Designing a nanobody against a BON domain protein

The binder covers a helical face of a BON domain protein from Roseimaritima, together with the loops beside it. Aromatic and other hydrophobic side chains form the middle of this surface, with polar and charged residues around them. All structures here are computed rather than measured, and each effect comes from comparing one predicted interface with another.

Target sequence: MQRPDEILARVDSALKTHPHLRRVLVKSQHQEDRVVLSGSVDTFFLKQMAQEAVRDIPGVDEIDNQLSVDYLP

Starting nanobody: QVKLEESGGGLVQAGGSLRLSCAASGRTSSIDIMGWFRQTPGKERELVAAIITISGTTHYADSVKGRFTISRDNAKSTVYLQMNSLKPEDTAVYYCAAVNEDFTQEYWGPGTQVTVSS

A model of the two together, with the target as the first chain:
């Protein structure tokens, strides 16, 4: 059982080094047994890419994807 | 505008293979990533595979790794999804999707049904 802060550090590192997510502010929190993603992205494609990038990280079991999709005018 | 059209869906027995194609037309030079999503009734579309057009870098959902392969042609206007070792749980509508380089515009095809029977 890994500590929540160790899991979040790996999630944060993966998001910051991801070639398409590092320019987008995605916040992560650990609540109960899940990683909560929040913030705003411009496309549904990017919202789902963020979720799958986080899902591959060791220690991440459940994801609550709360990213909002705010299409540009 | 960018238009995406899928082809290659259909009915196949478990263990079989299908190859999906997605042809992109219109202002395709602005497209940075293309990919495949799938959707079953009552669920959100889930990412299956994606390819970055300029580098060829690929990403796969864990549930399809080792069985599905995304690729593109040299003209960079068509992507393929080779689906091998198909399982009944792969049954879904498969959508082609594309995004521009700054991820501010996304495009979707109408979808193609894939049905895997036991």
């Amino acid at each position: 059982m890994q500590r929540p802060d160790e899991i979040l550090a790996r999630v944060d590192s993966a998001l910051k080094t991801h070639p398409h997510l590092r320019r987008v502010l995605v916040k992560s929190q650990h609540q109960e047994d899940r990683v909560v993603l929040s913030g705003s992205v411009d496309t549904f494609f990017l919202k789902q890419m963020a979720q799958e990038a986080v899902r591959d990280i060791p220690g991440v079991d459940e994801i609550d994807n709360q990213l909002s999709v705010d299409y540009l005018p | 505008q960018v238009k995406l059209e899928e082809s290659g869906g259909g009915l196949v027995q478990a263990g079989g293979s299908l190859r999906l194609s997605c042809a992109a037309s219109g202002r395709t030079s602005s497209i940075d990533i293309m990919g495949w999503f799938r959707q079953t009734p009552g669920k959100e579309r889930e990412l299956v595979a994606a390819i970055i057009t300029i580098s060829g870098t690929t990403h796969y959902a864990d549930s399809v790794k080792g069985r599905f392969t995304i690729s593109r042609d040299n003209a960079k206007s068509t992507v393929y999804l080779q689906m091998n070792s198909l399982k009944p749980e792969d049954t879904a509508v498969y959508y082609c999707a594309a995004v521009n380089e700054d991820f501010t515009q996304e495009y979707w095809g109408p979808g193609t049904q894939v049905t895997v029977s036991s």

Numbering is sequential along each chain and follows no antibody scheme. At the start, the nanobody's framework and binding loops (CDRs) surround target Phe44, Phe45 and Met49, and the loops also reach target His20. Each trial mutates the template, meaning the best nanobody so far, and is compared with it.

1. What does Val99Ser + Phe103Thr + Glu106Leu do to CDR3? Prediction: Binding weakens greatly, with no reliable bound structure. In the template, Val99 rests on target Phe45, Phe103 on target His20, Leu46 and Met49, and Glu106 hydrogen bonds to target Tyr71 and the backbone of Phe44 and Phe45. Leucine's side chain cannot make those bonds, a plausible cost, though no mutation is isolated.

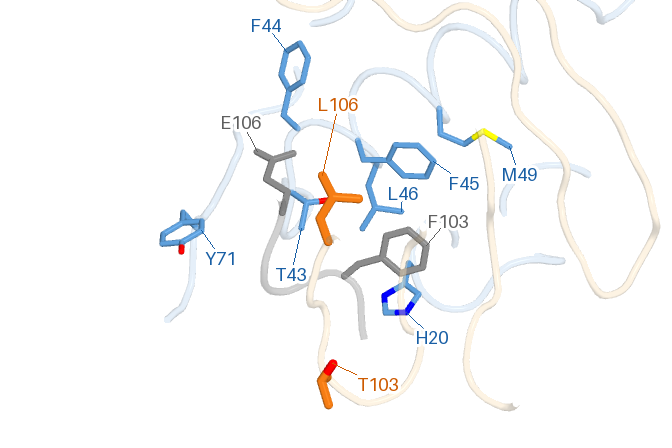
Glu106Leu and Phe103Thr near target His20, Phe44 and Phe45, with old side chains gray, new ones orange and target residues blue. Dashes in these pictures mark polar contacts in a single prediction; the text goes by what most predictions agree on, which may be fewer bonds.

2. How does Phe103Lys + Thr104Ser + Glu106Met fare? Prediction: It underperforms badly in silico, and the nanobody cannot be placed with confidence. Lysine puts a charge where Phe103 meets hydrophobic residues, and serine trims Thr104, which lies against target Asp42 and Leu72. As in trial 1, the carboxylate at 106 disappears, making it a shared suspect.

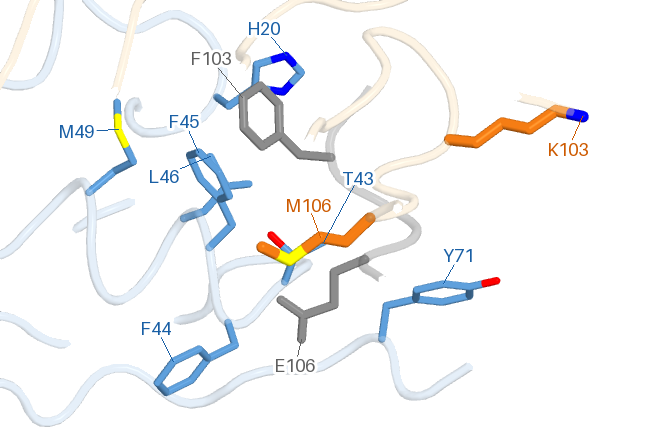
Glu106Met and Phe103Lys near target His20, Phe44, Phe45 and Leu46.

3. What follows from Phe103Gly alone? Prediction: Affinity rises sharply, and this becomes the template. Glycine gives up the ring's packing on target His20, Leu46 and Met49 and only skims the surface. Meanwhile, binder Ala50 and His59 reach target Met49, and binder Ile52 meets target His18. Removing the bulk may let CDR3 relax and CDR2 settle closer.

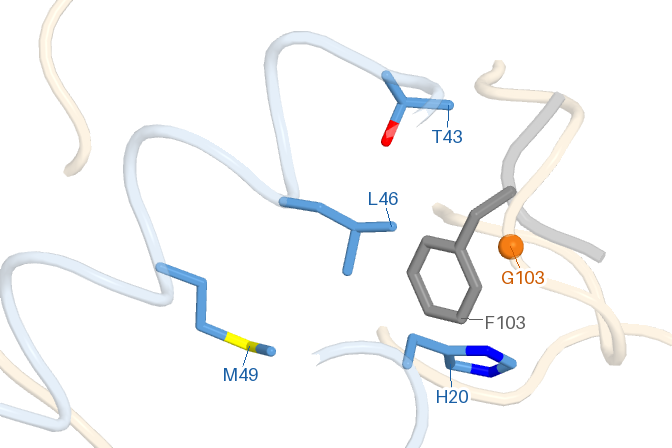
Phe103Gly near target His20, Thr43, Leu46 and Met49.

4. Does Ala50Thr in CDR2 make a difference? Prediction: Affinity holds about level, so the template stays. Alanine touches target Phe45 and Met49, whereas the larger threonine keeps only Phe45. Framework Arg45 gains contacts with target Phe44 and Gln48, which may offset the loss.

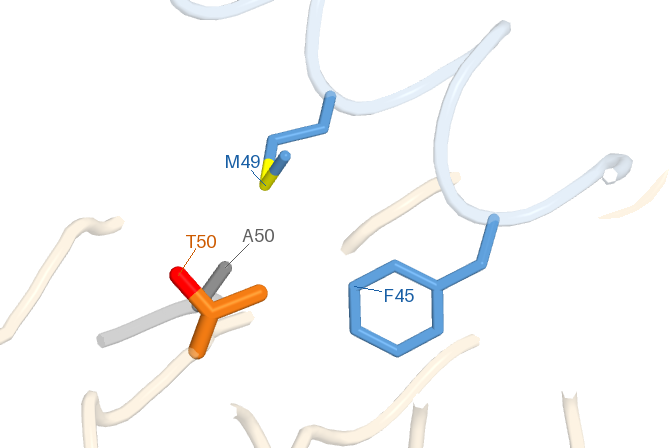
Ala50Thr beside target Phe45 and Met49.

5. What about a positive charge in CDR3, through Gln105Lys? Prediction: There is little change in silico, and glutamine is retained. Both side chains merely brush target Thr43, and lysine also grazes target Pro73. The new charge finds no salt bridge.

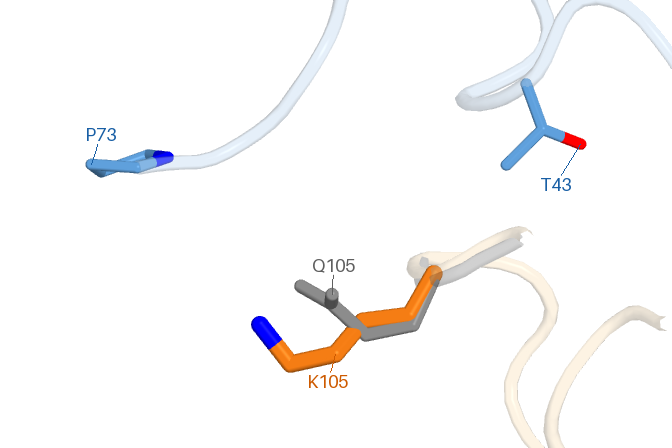
Gln105Lys near target Thr43 and Pro73.

6. How does Asp102Glu affect this loop? Prediction: Binding is essentially unchanged, and the mutation is not kept. Aspartate has only a glancing contact with target His20, and the longer glutamate has no lasting partner. Neighboring Glu101 loses its backbone hydrogen bond to target His20 at no evident cost.

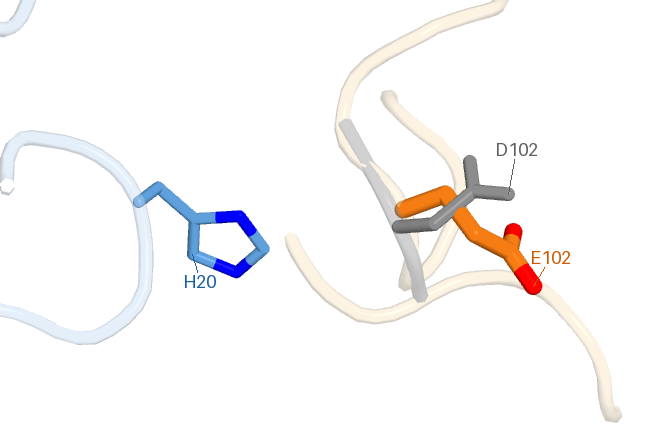
Asp102Glu near target His20.

7. What happens with Ile33Val + Thr58Asp + Glu101Tyr, spread across the CDRs? Prediction: Affinity falls steeply, and the set is discarded. Val33 keeps isoleucine's contacts with target His20, Phe45 and Met49, while the backbone hydrogen bond at 101 shifts from target His20 to Arg23. Asp58 loses threonine's light touch on target Asp56, perhaps through charge repulsion. Binder Leu47 and Ala50 also leave target Met49, but no single cause can be assigned.

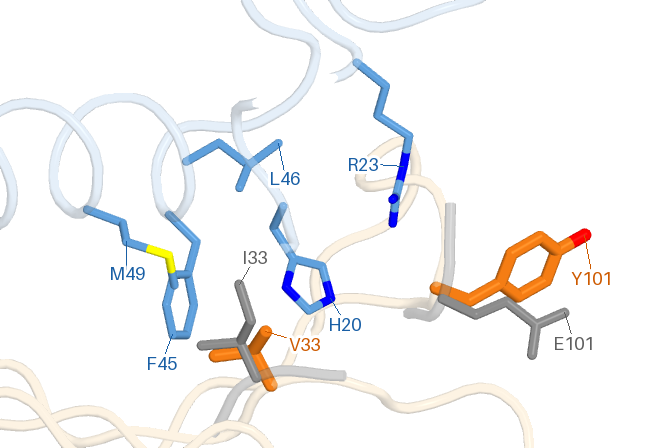
Ile33Val and Glu101Tyr near target His20, Arg23, Phe45 and Met49.

8. Does Asn100Ser in CDR3 matter? Prediction: It performs much like the template, which stands. Asparagine and the smaller serine both sit at the fringe of target His20, so this side chain probably contributes little.

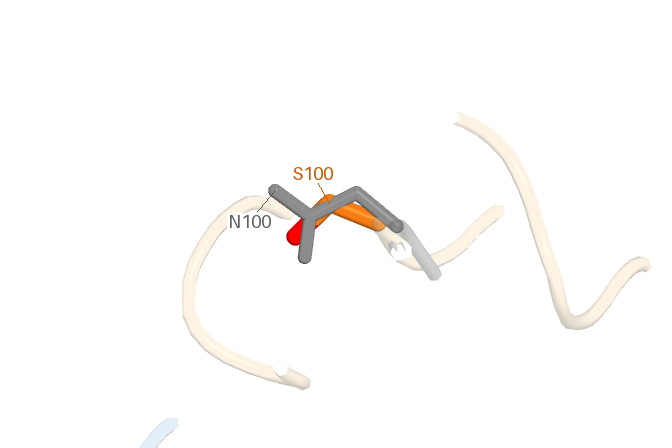
Asn100Ser, with no target residue close enough to be drawn.

9. What comes of Thr58His in CDR2? Prediction: Affinity neither rises nor falls appreciably, and threonine stays. Histidine, like threonine, scarcely reaches target Asp56, so its ring adds no useful contact.

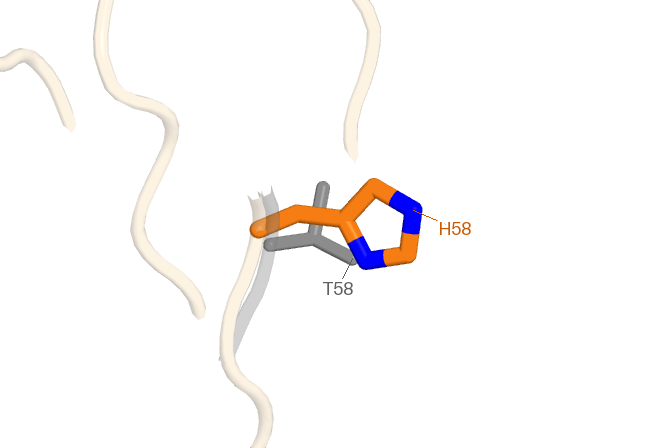
Thr58His, with no target residue near enough to show.

10. How does Ile52Ser + Val99Ile + Glu101Asp compare? Prediction: It roughly matches the template in silico and is not adopted. Ser52 gives up isoleucine's contact with target His18. Ile99 stays on target Phe45 while trading Leu46 for His20, and Asp101 preserves the backbone hydrogen bond to target His20. Gains and losses may cancel.

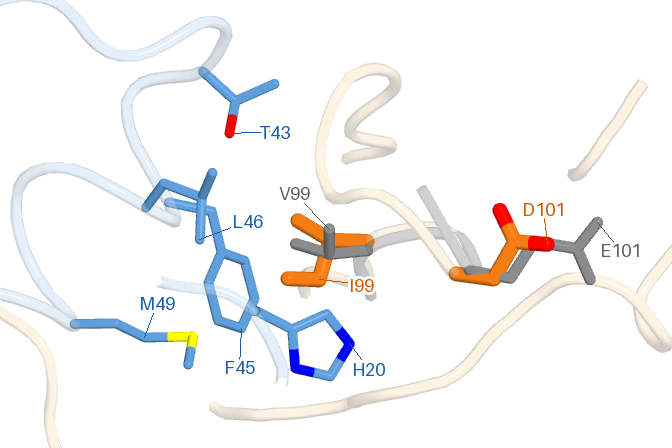
Val99Ile and Glu101Asp near target His20, Phe45 and Leu46.

11. What does a ring at position 100, Asn100His, bring? Prediction: Binding stays about the same, as does the template. Histidine only grazes target His20, as asparagine and serine do, supporting the view that this position is peripheral.

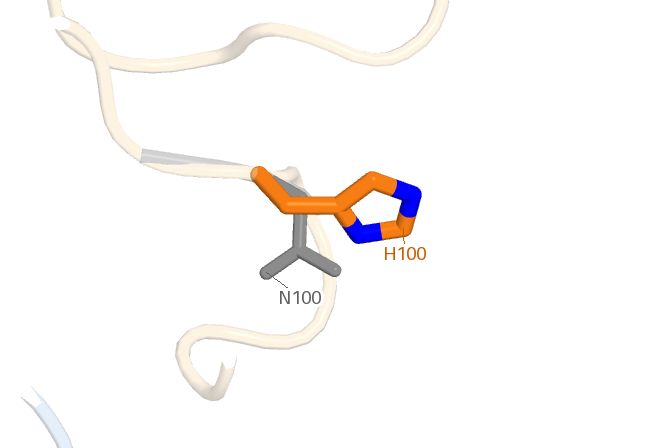
Asn100His, with no target residue within drawing range.

12. What is the effect of Gly35Phe in CDR1? Prediction: Affinity decreases drastically, and no trustworthy complex emerges. Gly35 lies just within reach of target Phe45, which binder Ile33, Phe37 and Val99 enclose. A new ring probably fills the space that the target's ring needs.

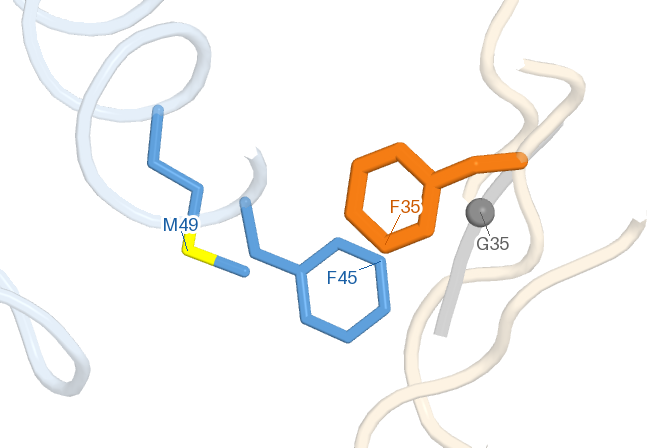
Gly35Phe beside target Phe45 and Met49.

13. Where does Asp32His + Val99Asn + Gln105Thr lead? Prediction: The set diminishes binding and is dropped. His32 loses aspartate's hydrogen bond and packing with target His20. Asn99 hydrogen bonds to target Thr43 and still touches Phe45, but leaves Leu46, while position 105 remains marginal. A polar amide may suit this hydrophobic spot poorly, though the change at 32 could also be responsible.

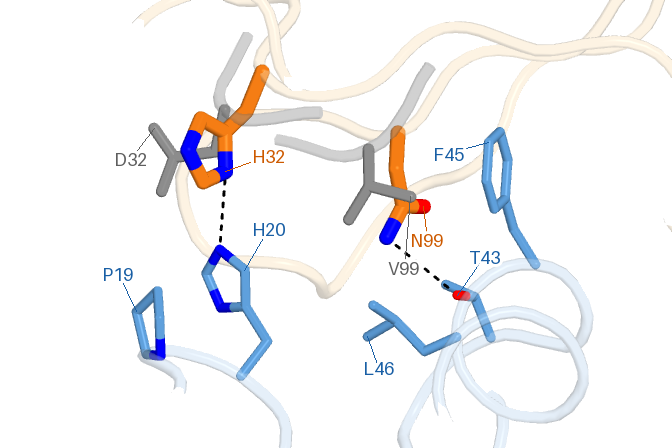
Val99Asn and Asp32His near target His20, Thr43, Phe45 and Leu46.

14. What results from Ile33Pro + Ile52Asp + Val99Leu? Prediction: Affinity increases, and all three mutations enter the template. Pro33 retains the contacts with target His20, Phe45 and Met49. Asp52 exchanges packing on target His18 for a hydrogen bond to His20, as binder Asp32 loses its own. Leu99 adds target Thr43 to valine's Phe45 and Leu46. Fuller packing and the new polar partner may both help, but their shares are unknown.

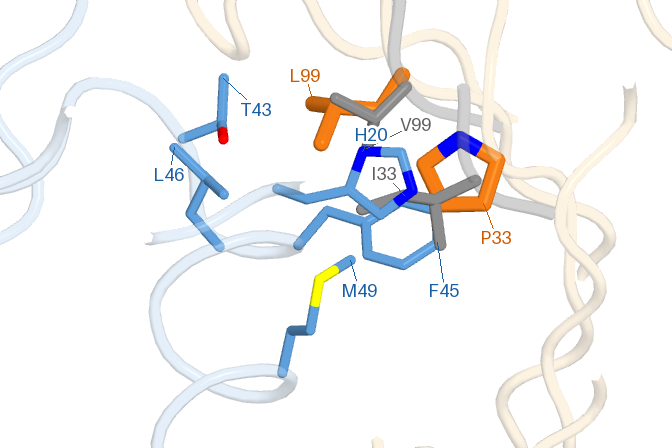
Ile33Pro and Val99Leu near target His20, Thr43, Phe45, Leu46 and Met49.

15. What does shortening an acid, Glu106Asp, do? Prediction: It strengthens binding and is carried forward. Aspartate keeps the hydrogen bonds to target Tyr71 and the backbone of Phe44 and Phe45, while its packing moves from Phe44 to Phe45. These phenylalanines begin a helix, where exposed backbone NH groups welcome a carboxylate. The shorter side chain may hold that arrangement more firmly.

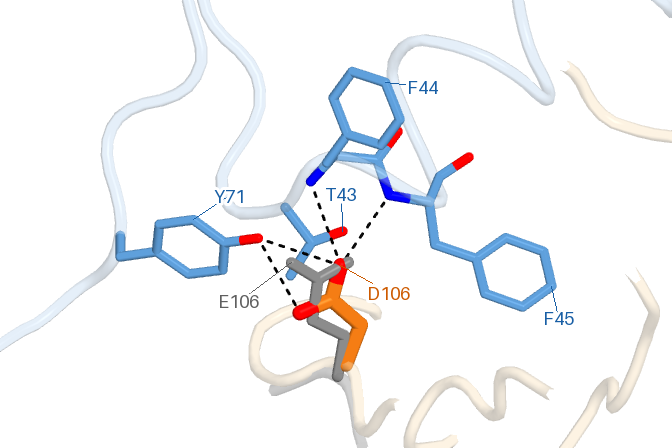
Glu106Asp beside target Thr43, Phe44, Phe45 and Tyr71.

16. How does CDR3 respond to Gly103Ile + Thr104Val + Asp106Asn? Prediction: The combination falls far below the template in silico, with no dependable binding position. In the template, Gly103 makes a backbone hydrogen bond to target Thr43, and Thr104 rests on target Leu72. The mutations add bulk at 103, remove a hydroxyl at 104 and neutralize 106. The lost charge may matter, but is not tested alone here.

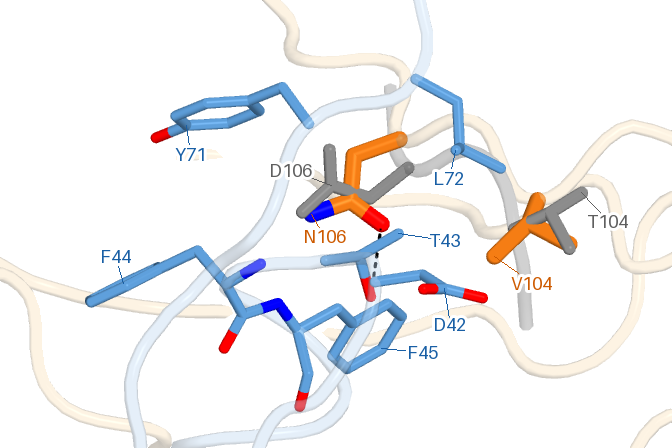
Asp106Asn and Thr104Val near target Asp42, Phe44, Phe45, Tyr71 and Leu72.

17. And Asp106Ile by itself? Prediction: Affinity drops heavily, so aspartate remains. Isoleucine still lies against target Thr43 and Phe45, but the hydrogen bonds to the helix backbone and Tyr71 vanish. Framework Glu44 and Arg45 also come away from target Phe44. This single mutation suggests that hydrophobic packing cannot replace the carboxylate.

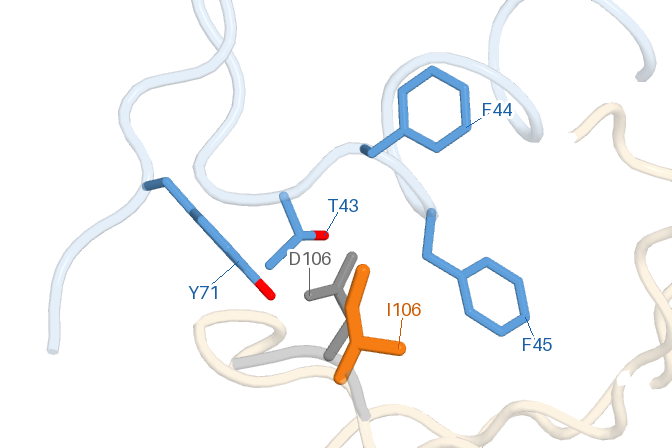
Asp106Ile beside target Thr43, Phe44, Phe45 and Tyr71.

18. How does an aliphatic side chain fare in Gly35Leu? Prediction: Binding weakens severely, and glycine is kept. Its slight contact with target Phe45 gives way to a complex too uncertain to interpret. Together with Gly35Phe, this suggests there is no room for bulk, whether aromatic or aliphatic.

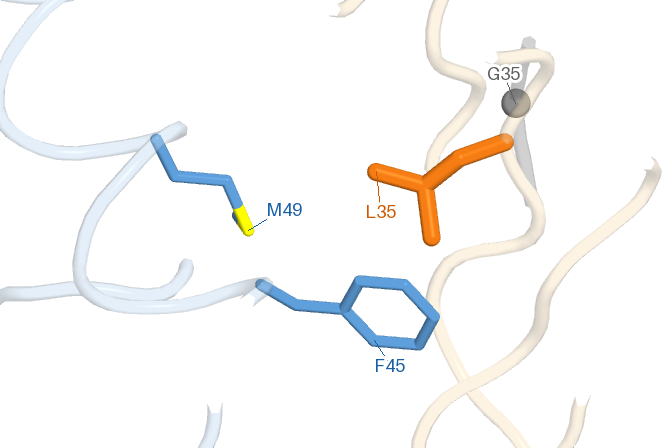
Gly35Leu beside target Phe45 and Met49.

19. What does His59Lys + Ala98Gly + Gly103Ile yield? Prediction: It underperforms in silico and is set aside. Lys59 turns histidine's hydrogen bond with target Asp56 into a salt bridge and also bonds to the backbone of target Glu52. Position 98 stays at the edge of target Phe45. Ile103 gains packing on target Leu46 but loses the backbone bond to Thr43. That fits a preference for glycine at 103, although the other mutations may contribute.

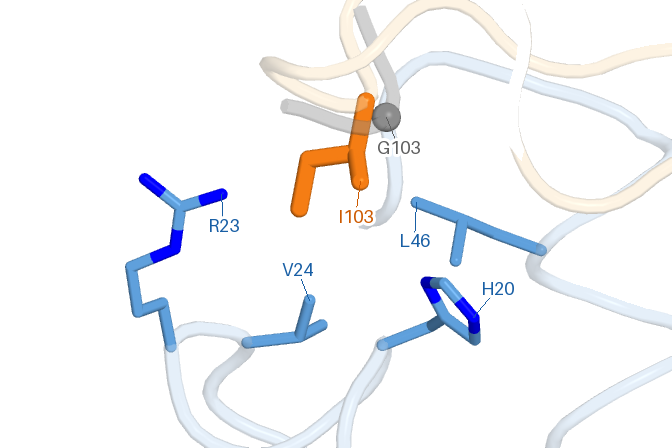
Gly103Ile near target His20, Arg23, Val24 and Leu46.

The best design overall is the template from trial 15, carrying Ile33Pro + Ile52Asp + Val99Leu + Phe103Gly + Glu106Asp. Its interface is modelled with confidence, and its predicted affinity is far above that of the starting nanobody.

Final nanobody: QVKLEESGGGLVQAGGSLRLSCAASGRTSSIDPMGWFRQTPGKERELVAAIDTISGTTHYADSVKGRFTISRDNAKSTVYLQMNSLKPEDTAVYYCAALNEDGTQDYWGPGTQVTVSS

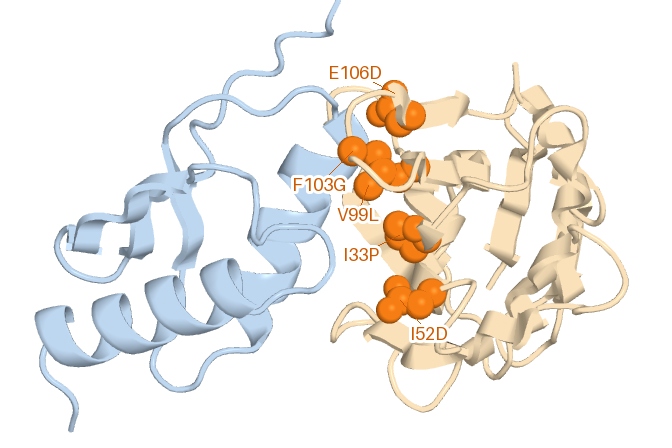
The whole final complex, with the target pale blue, the binder pale orange and side chains that differ from the start as orange spheres.

What does this target want from a binder? The predictions favor a carboxylate at binder position 106, preferably aspartate, facing target Tyr71 and the backbone at the start of the helix. They also favor a hydrophobic cradle for target Phe45, formed by binder Pro33, Phe37, Ala97, Leu99 and Trp108, with Gly35 leaving room for the ring. Glycine is preferred at 103, where the backbone can bond to target Thr43.

Around this core, the favored design pairs binder Asp52 with target His20, and binder His59 and Lys65 with target Asp56. Pro33, Asp52 and Leu99 are supported only as a group, while the single mutations tried at 50, 58, 100, 102 and 105 make little difference. The predictions argue against bulk at 35 or 103 and against losing the acid at 106, and, less firmly, against a polar side chain at 99.